The binder covered a mostly helical surface of a DNA-binding protein from Staphylococcaceae: a polar stretch with its flanking loops, and the neighbouring C-terminal helix. All structures and binding effects here were predicted by computation, with nothing measured in the lab.

Target sequence: MFYMIIQTVKKLIDSNIDATTIEKNTGVDASSIRRIRREERTVEKLSFEKGIALYNYQKQLEKENE

Starting antibody Fv: VH: QVQLVQSGAEVKKPGSSVKVSCKASGYKFTLRNIEWVRQAPGQGLEWMGIIRLHSGVTDYNQRFKGRVTITADESTSTAYMELSSLRSEDTAVYYCARLASPALTFLDLWGQGTLVTVSS VL: DIVMTQTPLSLSVTPGQPASISCRSSQSLLLSNGNTLLHWYLQKPGQSPQLLIYELSNRFSGVPDRFSGSGSGTDFTLKISRVEAEDVGVYYCMQSLQVLVTFGQGTKLEIK

Backbone model:
């Protein structure tokens, strides 16, 4: 379960969606997104609240594209 | 048809509160975030805040100093904006608008607007 | 806050003639991926705003091709190649680089 959440958030990190757009849609600060993309922080070290917000956003994106 | 329909005009006294509703139809309510923008008579547009409908997370324009509360009721597909401690300069048309898609940042659909008049 | 400045604030145009509206931002709206988060809205008399141009130069669905947007990271232009009576209203530029969006003051277009 926890592993699958992390993998889903990694899909979002690996996408071309701008960090400011992610913040607009989730409330998770763009600087956290940028640090993970630059490998200065890991997805696993996000707070649970931030991790869930990003997970839900990626799931929302997947539903929109179905 | 895809639309945002807002509650009717209101007249309020200084110091009171107003709560404007915004009912979405024609699309899945939780897939698009709702933002609130106001326009004083003869003036430009001022952003008030956003609610992310899948999570309930909000952000507000700090100019309002905590006087704005944005909420939503998924069961009725309705968003709300409440503005407290009303002043005469809060007289404006209040709009709800939706974010175009989760991957975009612009507003593609607007409600018809709700005139709120604050007078003593 | 990103300040958006429009010029002119009012514009009178003979039908069939071109019109041009400028917008300047206090900081760059250009993303590293090449997108520019600058949008144009038209508010016709008695109506709510409607989207014309998104992300600098893309016409929204149903918008006539006489409308075009262009610009740099901080200087933007909306052009109407041939103004028609239905184009009357107030034009706003908007930035969406930040969660807090800001608009220009508006440019009122009238037919003379």
């Amino acid at each position: 379960m926890f592993y699958m959440i992390i993998q889903t958030v990694k899909k979002l990190i690996d996408s071309n969606i701008d960090a400011t757009t992610i913040e607009k849609n989730t409330g998770v600060d763009a600087s956290s997104i940028r640090r993970i993309r630059r490998e200065e922080r890991t997805v696993e070290k996000l707070s649970f609240e931030k991790g869930i917000a990003l997970y839900n956003y990626q799931k929302q994106l997947e539903k929109e594209n179905e | 048809q895809v639309q945002l329909v807002q509650s009717g005009a209101e007249v309020k006294k200084p110091g009171s509160s107003v709560k404007v509703s915004c009912k979405a139809s024609g699309y899945k309510f939780t897939l698009r975030n709702i933002e609130w923008v106001r326009q004083a008579p003869g003036q430009g547009l001022e952003w008030m805040g956003i609610i992310r409908l899948h999570s309930g997370v909000t952000d507000y324009n700090q100019r309002f100093k905590g006087r704005v509360t944005i909420t939503a009721d998924e069961s009725t597909s309705t968003a709300y904006m409440e503005l407290s401690s009303l002043r005469s300069e809060d007289t404006a048309v209040y709009y709800c608008a939706r974010l175009a898609s989760p991957a975009l940042t612009f507003l593609d659909l607007w409600g018809q607007g709700t005139l709120v008049t604050v007078s003593s | 806050d990103i300040v958006m400045t429009q010029t002119p604030l009012s514009l009178s145009v003979t039908p069939g003639q071109p019109a041009s509206i400028s917008c300047r931002s206090s900081q760059s709206l250009l993303l590293s991926n090449g997108n520019t988060l600058l949008h144009w809205y038209l508010q016709k008399p008695g109506q709510s705003p409607q989207l014309l141009i998104y992300e600098l130069s893309n016409r929204f669905s149903g918008v006539p091709d006489r409308f075009s947007g262009s610009g740099s990271g901080t200087d933007f232009t909306l052009k109407i190649s041939r103004v028609e009576a239905e184009d009357v209203g107030v034009y706003y530029c908007m930035q969406s680089l930040q969660v807090l969006v800001t608009f220009g003051q508006g440019t009122k277009l009238e037919i003379k």

Binder residues are always labelled heavy or light, and unlabelled residues belong to the target. Numbering runs sequentially along each chain. Each variant was compared with the parent sequence, meaning the best design up to that point.

Light V99Y, in CDR-L3, was predicted to weaken binding and was dropped. The valine had rested against E23 while its backbone hydrogen-bonded to K24. Tyrosine kept that bond but leaned on K24 instead, apparently a poor exchange for the E23 contact.

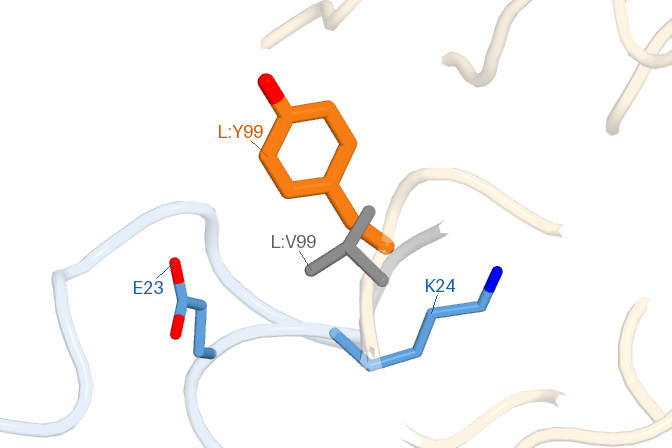
Light V99Y beside E23 and K24, with the old side chain gray, the new one orange and target residues blue. These views use one predicted model apiece and draw its polar contacts as dashes; the description keeps to bonds found in a majority of the models.

With heavy E35W, predicted affinity was far lower. This CDR-H1 glutamate had formed a salt bridge with K24, and the variant could not be placed reliably on the target. Tryptophan removed the charge and added bulk, either of which may have spoiled the site that held the lysine.

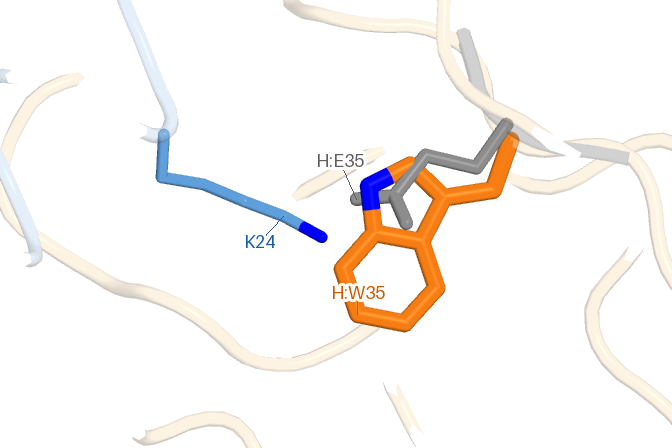
Heavy E35W near K24, overlaid on the parent's pose.

The pair heavy H54Q and heavy T105W underperformed badly in silico. In CDR-H2, the histidine had lain against N56 and hydrogen-bonded to Q60, while the CDR-H3 threonine had fitted against T21 and K24. No dependable binding mode emerged. Crowding by tryptophan was plausible, but the effects of the edits could not be separated.

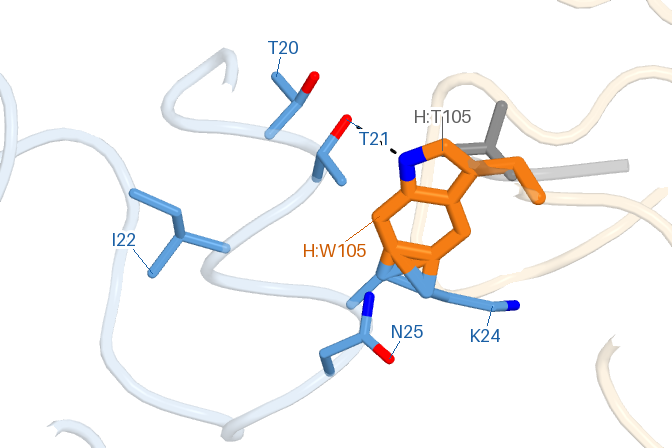
Heavy T105W with T20, T21, I22, K24 and N25.

A variant combining heavy L99I and light V101W was expected to be a much weaker binder. Both positions had faced K24, the CDR-H3 leucine closely and the CDR-L3 valine only marginally. The new complex was too uncertain to interpret, though a large ring may have left the lysine too little room.

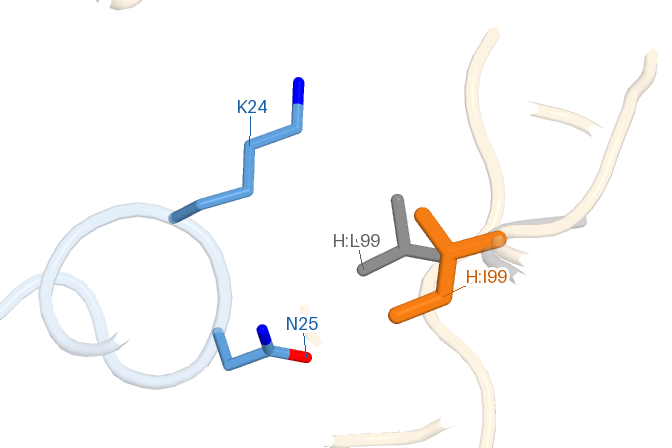
Heavy L99I near K24 and N25, superimposed on the parent's pose.

Heavy I50R together with heavy L104E was predicted to be severely damaging. The CDR-H2 isoleucine had nestled against K24, and the CDR-H3 leucine had grazed T21 and N25. The variant gave no trustworthy pose. Arginine might have repelled K24, or either new charge might have been costly to bury.

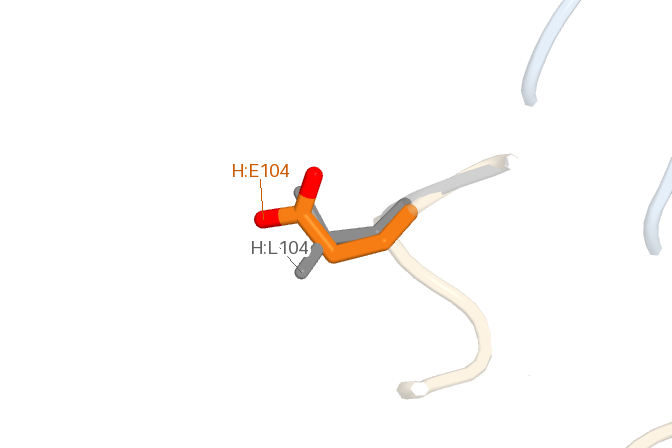
Heavy L104E, laid onto the parent's pose.

Light V99L plus light V101D was predicted to be tolerated, without a gain that would carry it forward. Aspartate turned a marginal contact with K24 into a salt bridge, and heavy N33 gained a hydrogen bond to the N25 backbone. However, the leucine lost the packing on E23 and the backbone bond to K24, so the changes may have cancelled out.

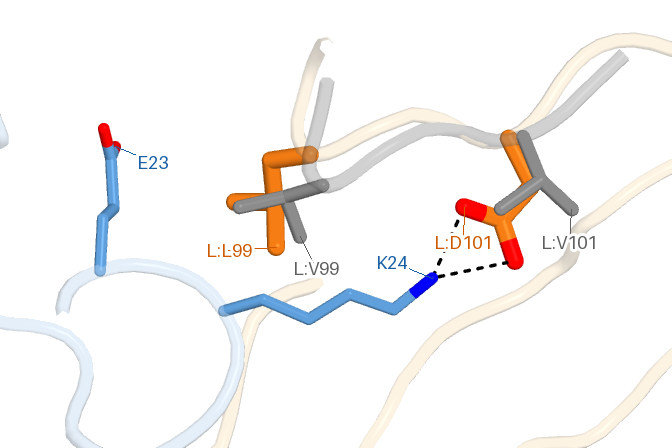
Light V99L and light V101D beside E23 and K24.

Predicted affinity was lower for heavy D59H, in CDR-H2. Aspartate had only brushed G27, and histidine made no consistent contact with the target. So small a difference in contacts did not explain the result.

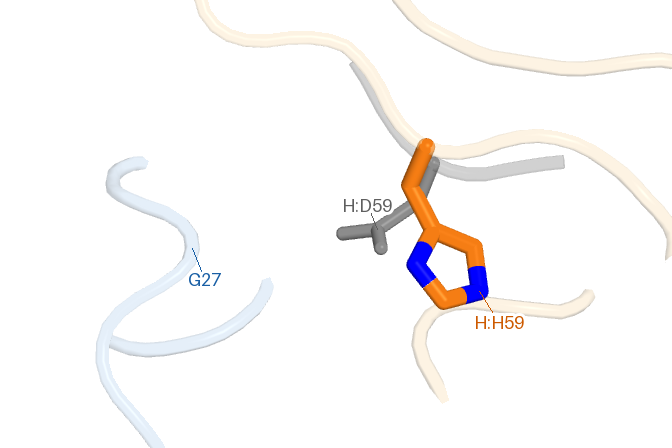
Heavy D59H near G27.

Heavy R52K was predicted to weaken binding sharply. The CDR-H2 arginine had hydrogen-bonded to the backbone of E23 and K24 and lain across N25 and T26, whereas the lysine variant had no reliable placement. Since both are positive, arginine's reach and its flat group of hydrogen-bond donors probably mattered beyond charge.

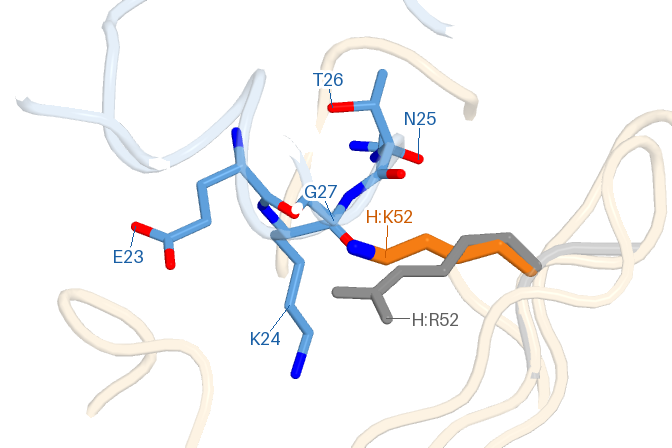
Heavy R52K with E23 through G27, overlaid on the parent's pose.

Heavy L31N left predicted affinity about the same, and the starting design remained the parent sequence. Both residues hydrogen-bonded to Q60 through the CDR-H1 backbone, which likely explained why the side-chain swap mattered little.

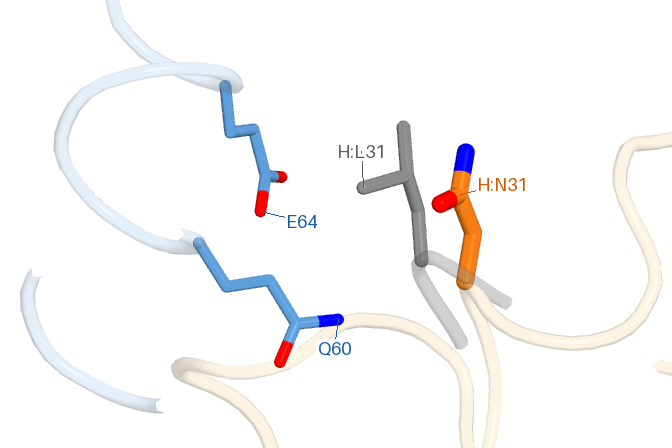
Heavy L31N near Q60 and E64.

Heavy H54F combined with heavy L99I outperformed the parent sequence by a wide margin in silico and replaced it. Phenylalanine gave up histidine's hydrogen bond to Q60 but lay against N56, K59 and Q60. Polar side chains have carbon-rich stems, and these may have offered the ring a good surface. The isoleucine lost leucine's packing against K24 and only skimmed N25.

Elsewhere, heavy L31 reached K63, light L97 met T20, and the heavy L104 backbone bonded to N25. Heavy I50 lost its contact with K24, and heavy R52 its bond to E23. Neither edit was tested alone, so the credit belonged to the pair. The result did suggest that light V101W had been the likelier problem in the earlier pairing with heavy L99I.

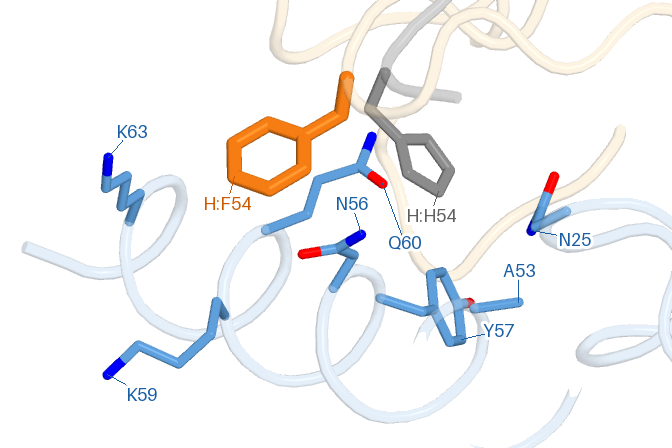
Heavy H54F among target residues including N56, K59, Q60 and K63.

Heavy D59Y with light N33F was expected to give a far weaker binder. Tyrosine lost the faint contact with G27, while the CDR-L1 phenylalanine grazed N16 and D18, as asparagine had, along with R37. Light V99 gained packing against K24, but the heavy L104 bond to N25 disappeared. That loss may have contributed, though the contacts hardly accounted for so large a drop.

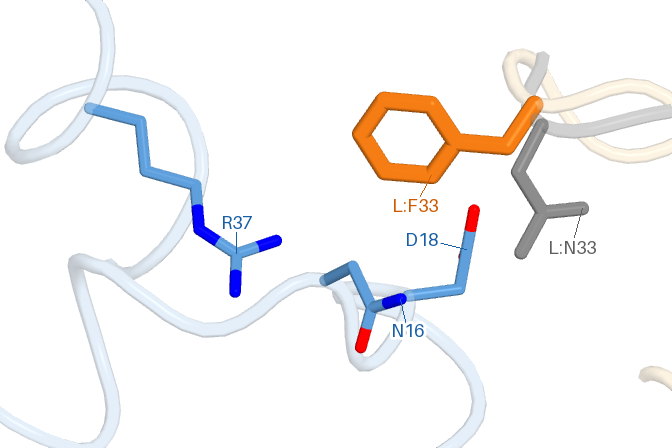
Light N33F near N16, D18 and R37.

For heavy R32G paired with light L97I, predicted affinity was much lower. Glycine abolished the CDR-H1 salt bridge to E64 and scarcely reached Q60, and isoleucine loosened the CDR-L3 contact with T20. Heavy L31 and heavy F54 let go of K63 and K59, respectively. Renewed contacts from heavy I50 and heavy I99 to K24, and from heavy R52 to E23, apparently did not compensate.

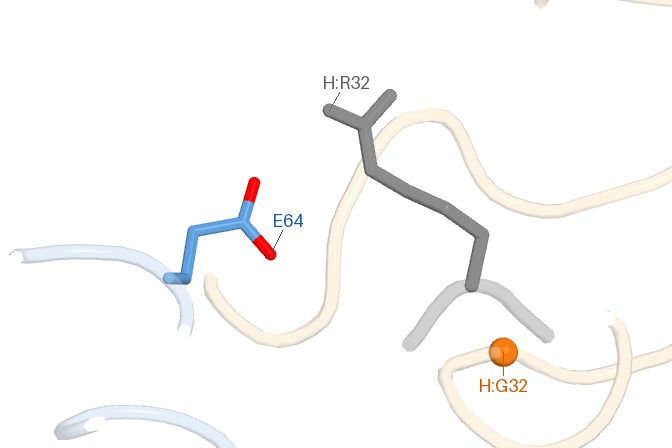
Heavy R32G beside E64.

Heavy R32H on its own underperformed in silico. Histidine, shorter and mostly neutral, lost the E64 salt bridge and found no lasting partner. The backbone bond to Q60 shifted from heavy L31 to heavy T30, and the K63 and K59 packing was again lost, while heavy I50 and heavy R52 recovered their earlier contacts. Both replacements suggested that arginine helped secure the binder against the C-terminal helix.

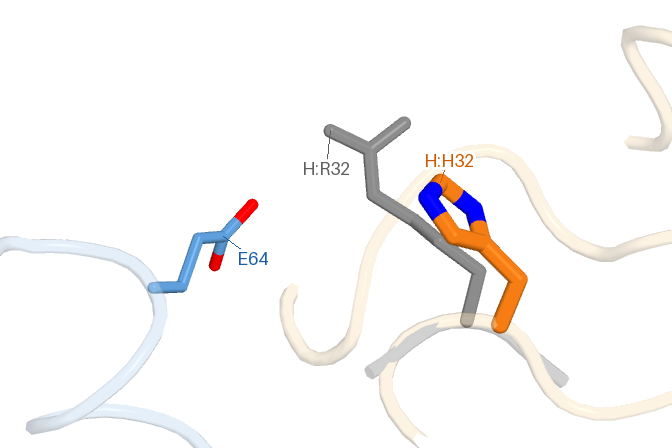
Heavy R32H beside E64.

Heavy S55V was predicted to strengthen binding, and this variant became the parent sequence. The CDR-H2 serine had made no persistent contact, whereas valine settled against A53 and Y57 and hydrogen-bonded to N56 through its backbone. Its branched side chain probably covered a small hydrophobic patch that had gone unused.

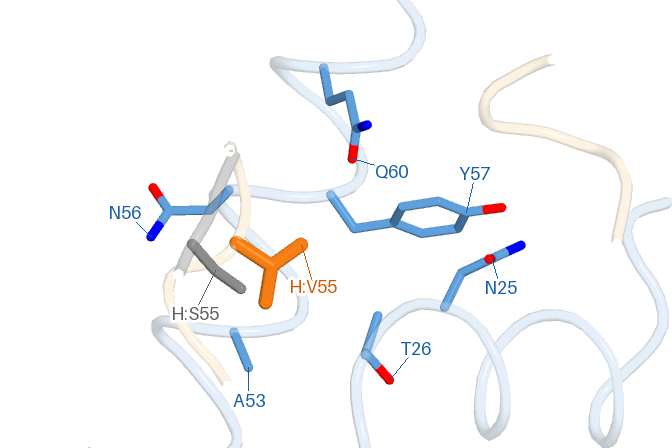
Heavy S55V among target residues including A53, N56 and Y57.

Together, heavy F54V and light L37Y were predicted to be damaging. The phenylalanine had by then spanned N56, K59, Q60 and K63, but valine retained only N56 and Q60. Heavy V55 lost its bond to N56 while picking up T26. In CDR-L1, tyrosine replaced a glancing contact with T21 by hydrogen bonds to D18 and T21, and light N33 also bonded to D18. Lost ring packing may have outweighed these bonds, although neither edit was isolated.

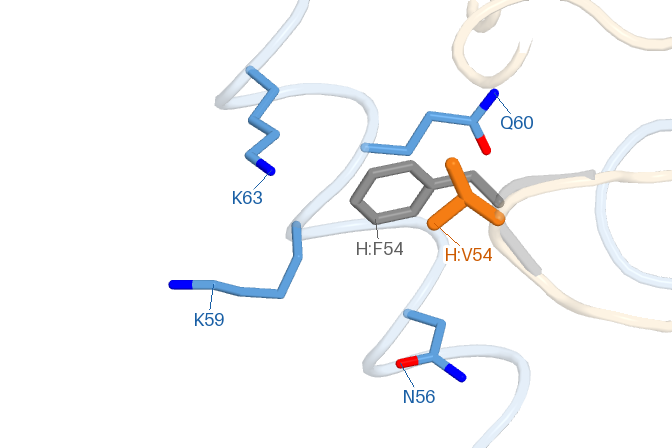
Heavy F54V with N56, K59, Q60 and K63.

Light L31D performed about level with the parent sequence in silico and was not kept. Like the CDR-L1 leucine, aspartate sat against D18, but it brought like charges together. New hydrogen bonds, from the light S32 backbone to D18 and from light N33 to the N16 backbone, may have offset the repulsion.

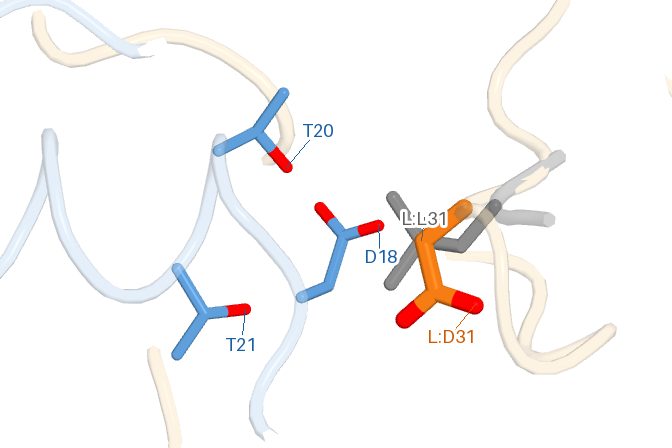
Light L31D near D18, T20 and T21.

Light L31A was predicted to be tolerated, leaving the parent sequence in place. Alanine still touched D18, and the same neighbouring hydrogen bonds appeared, while heavy V55 lost its bond to N56. With leucine, aspartate and alanine all comparable, this position seemed undemanding.

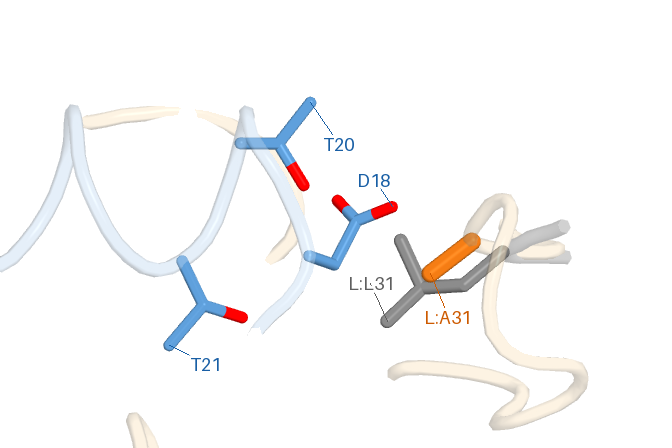
Light L31A near D18, T20 and T21.

The best design overall carried heavy H54F, heavy S55V and heavy L99I. It had a confidently modelled interface and was expected to be a far stronger binder than the starting Fv.

Final sequence: VH: QVQLVQSGAEVKKPGSSVKVSCKASGYKFTLRNIEWVRQAPGQGLEWMGIIRLFVGVTDYNQRFKGRVTITADESTSTAYMELSSLRSEDTAVYYCARIASPALTFLDLWGQGTLVTVSS VL: DIVMTQTPLSLSVTPGQPASISCRSSQSLLLSNGNTLLHWYLQKPGQSPQLLIYELSNRFSGVPDRFSGSGSGTDFTLKISRVEAEDVGVYYCMQSLQVLVTFGQGTKLEIK

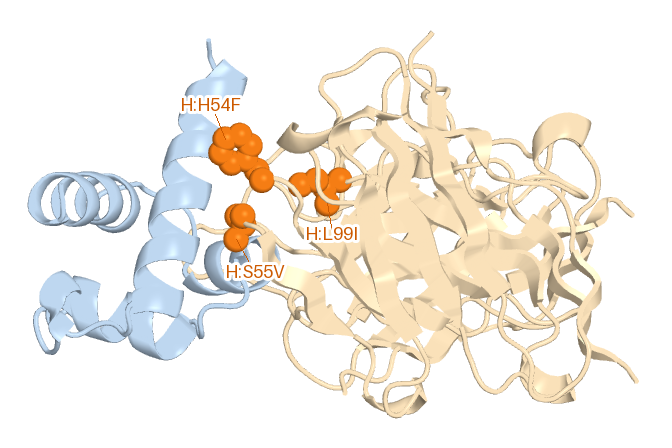
The final complex, with the target pale blue, the binder pale orange and side chains that differ from the start as orange spheres.

Against this target, the predictions favored hydrophobic coverage of the C-terminal helix: an aromatic ring at heavy 54 across N56, K59, Q60 and K63, introduced alongside isoleucine at heavy 99, and a small branched side chain at heavy 55 against A53 and Y57. They also favored keeping the polar anchors, with heavy R32 paired to E64, heavy E35 paired to K24, and heavy R52 bonded to the K24 backbone. The backbones of heavy P102 and heavy L104 added bonds to N25, while heavy 31 and light 31 accepted the substitutions tried.

The predictions argued against replacing those anchors, even with a like charge at heavy 52, and against aromatic residues at heavy 59 or light 99. Bulk around K24 also looked best avoided, since every variant with a tryptophan there fared far worse, although some carried another edit too.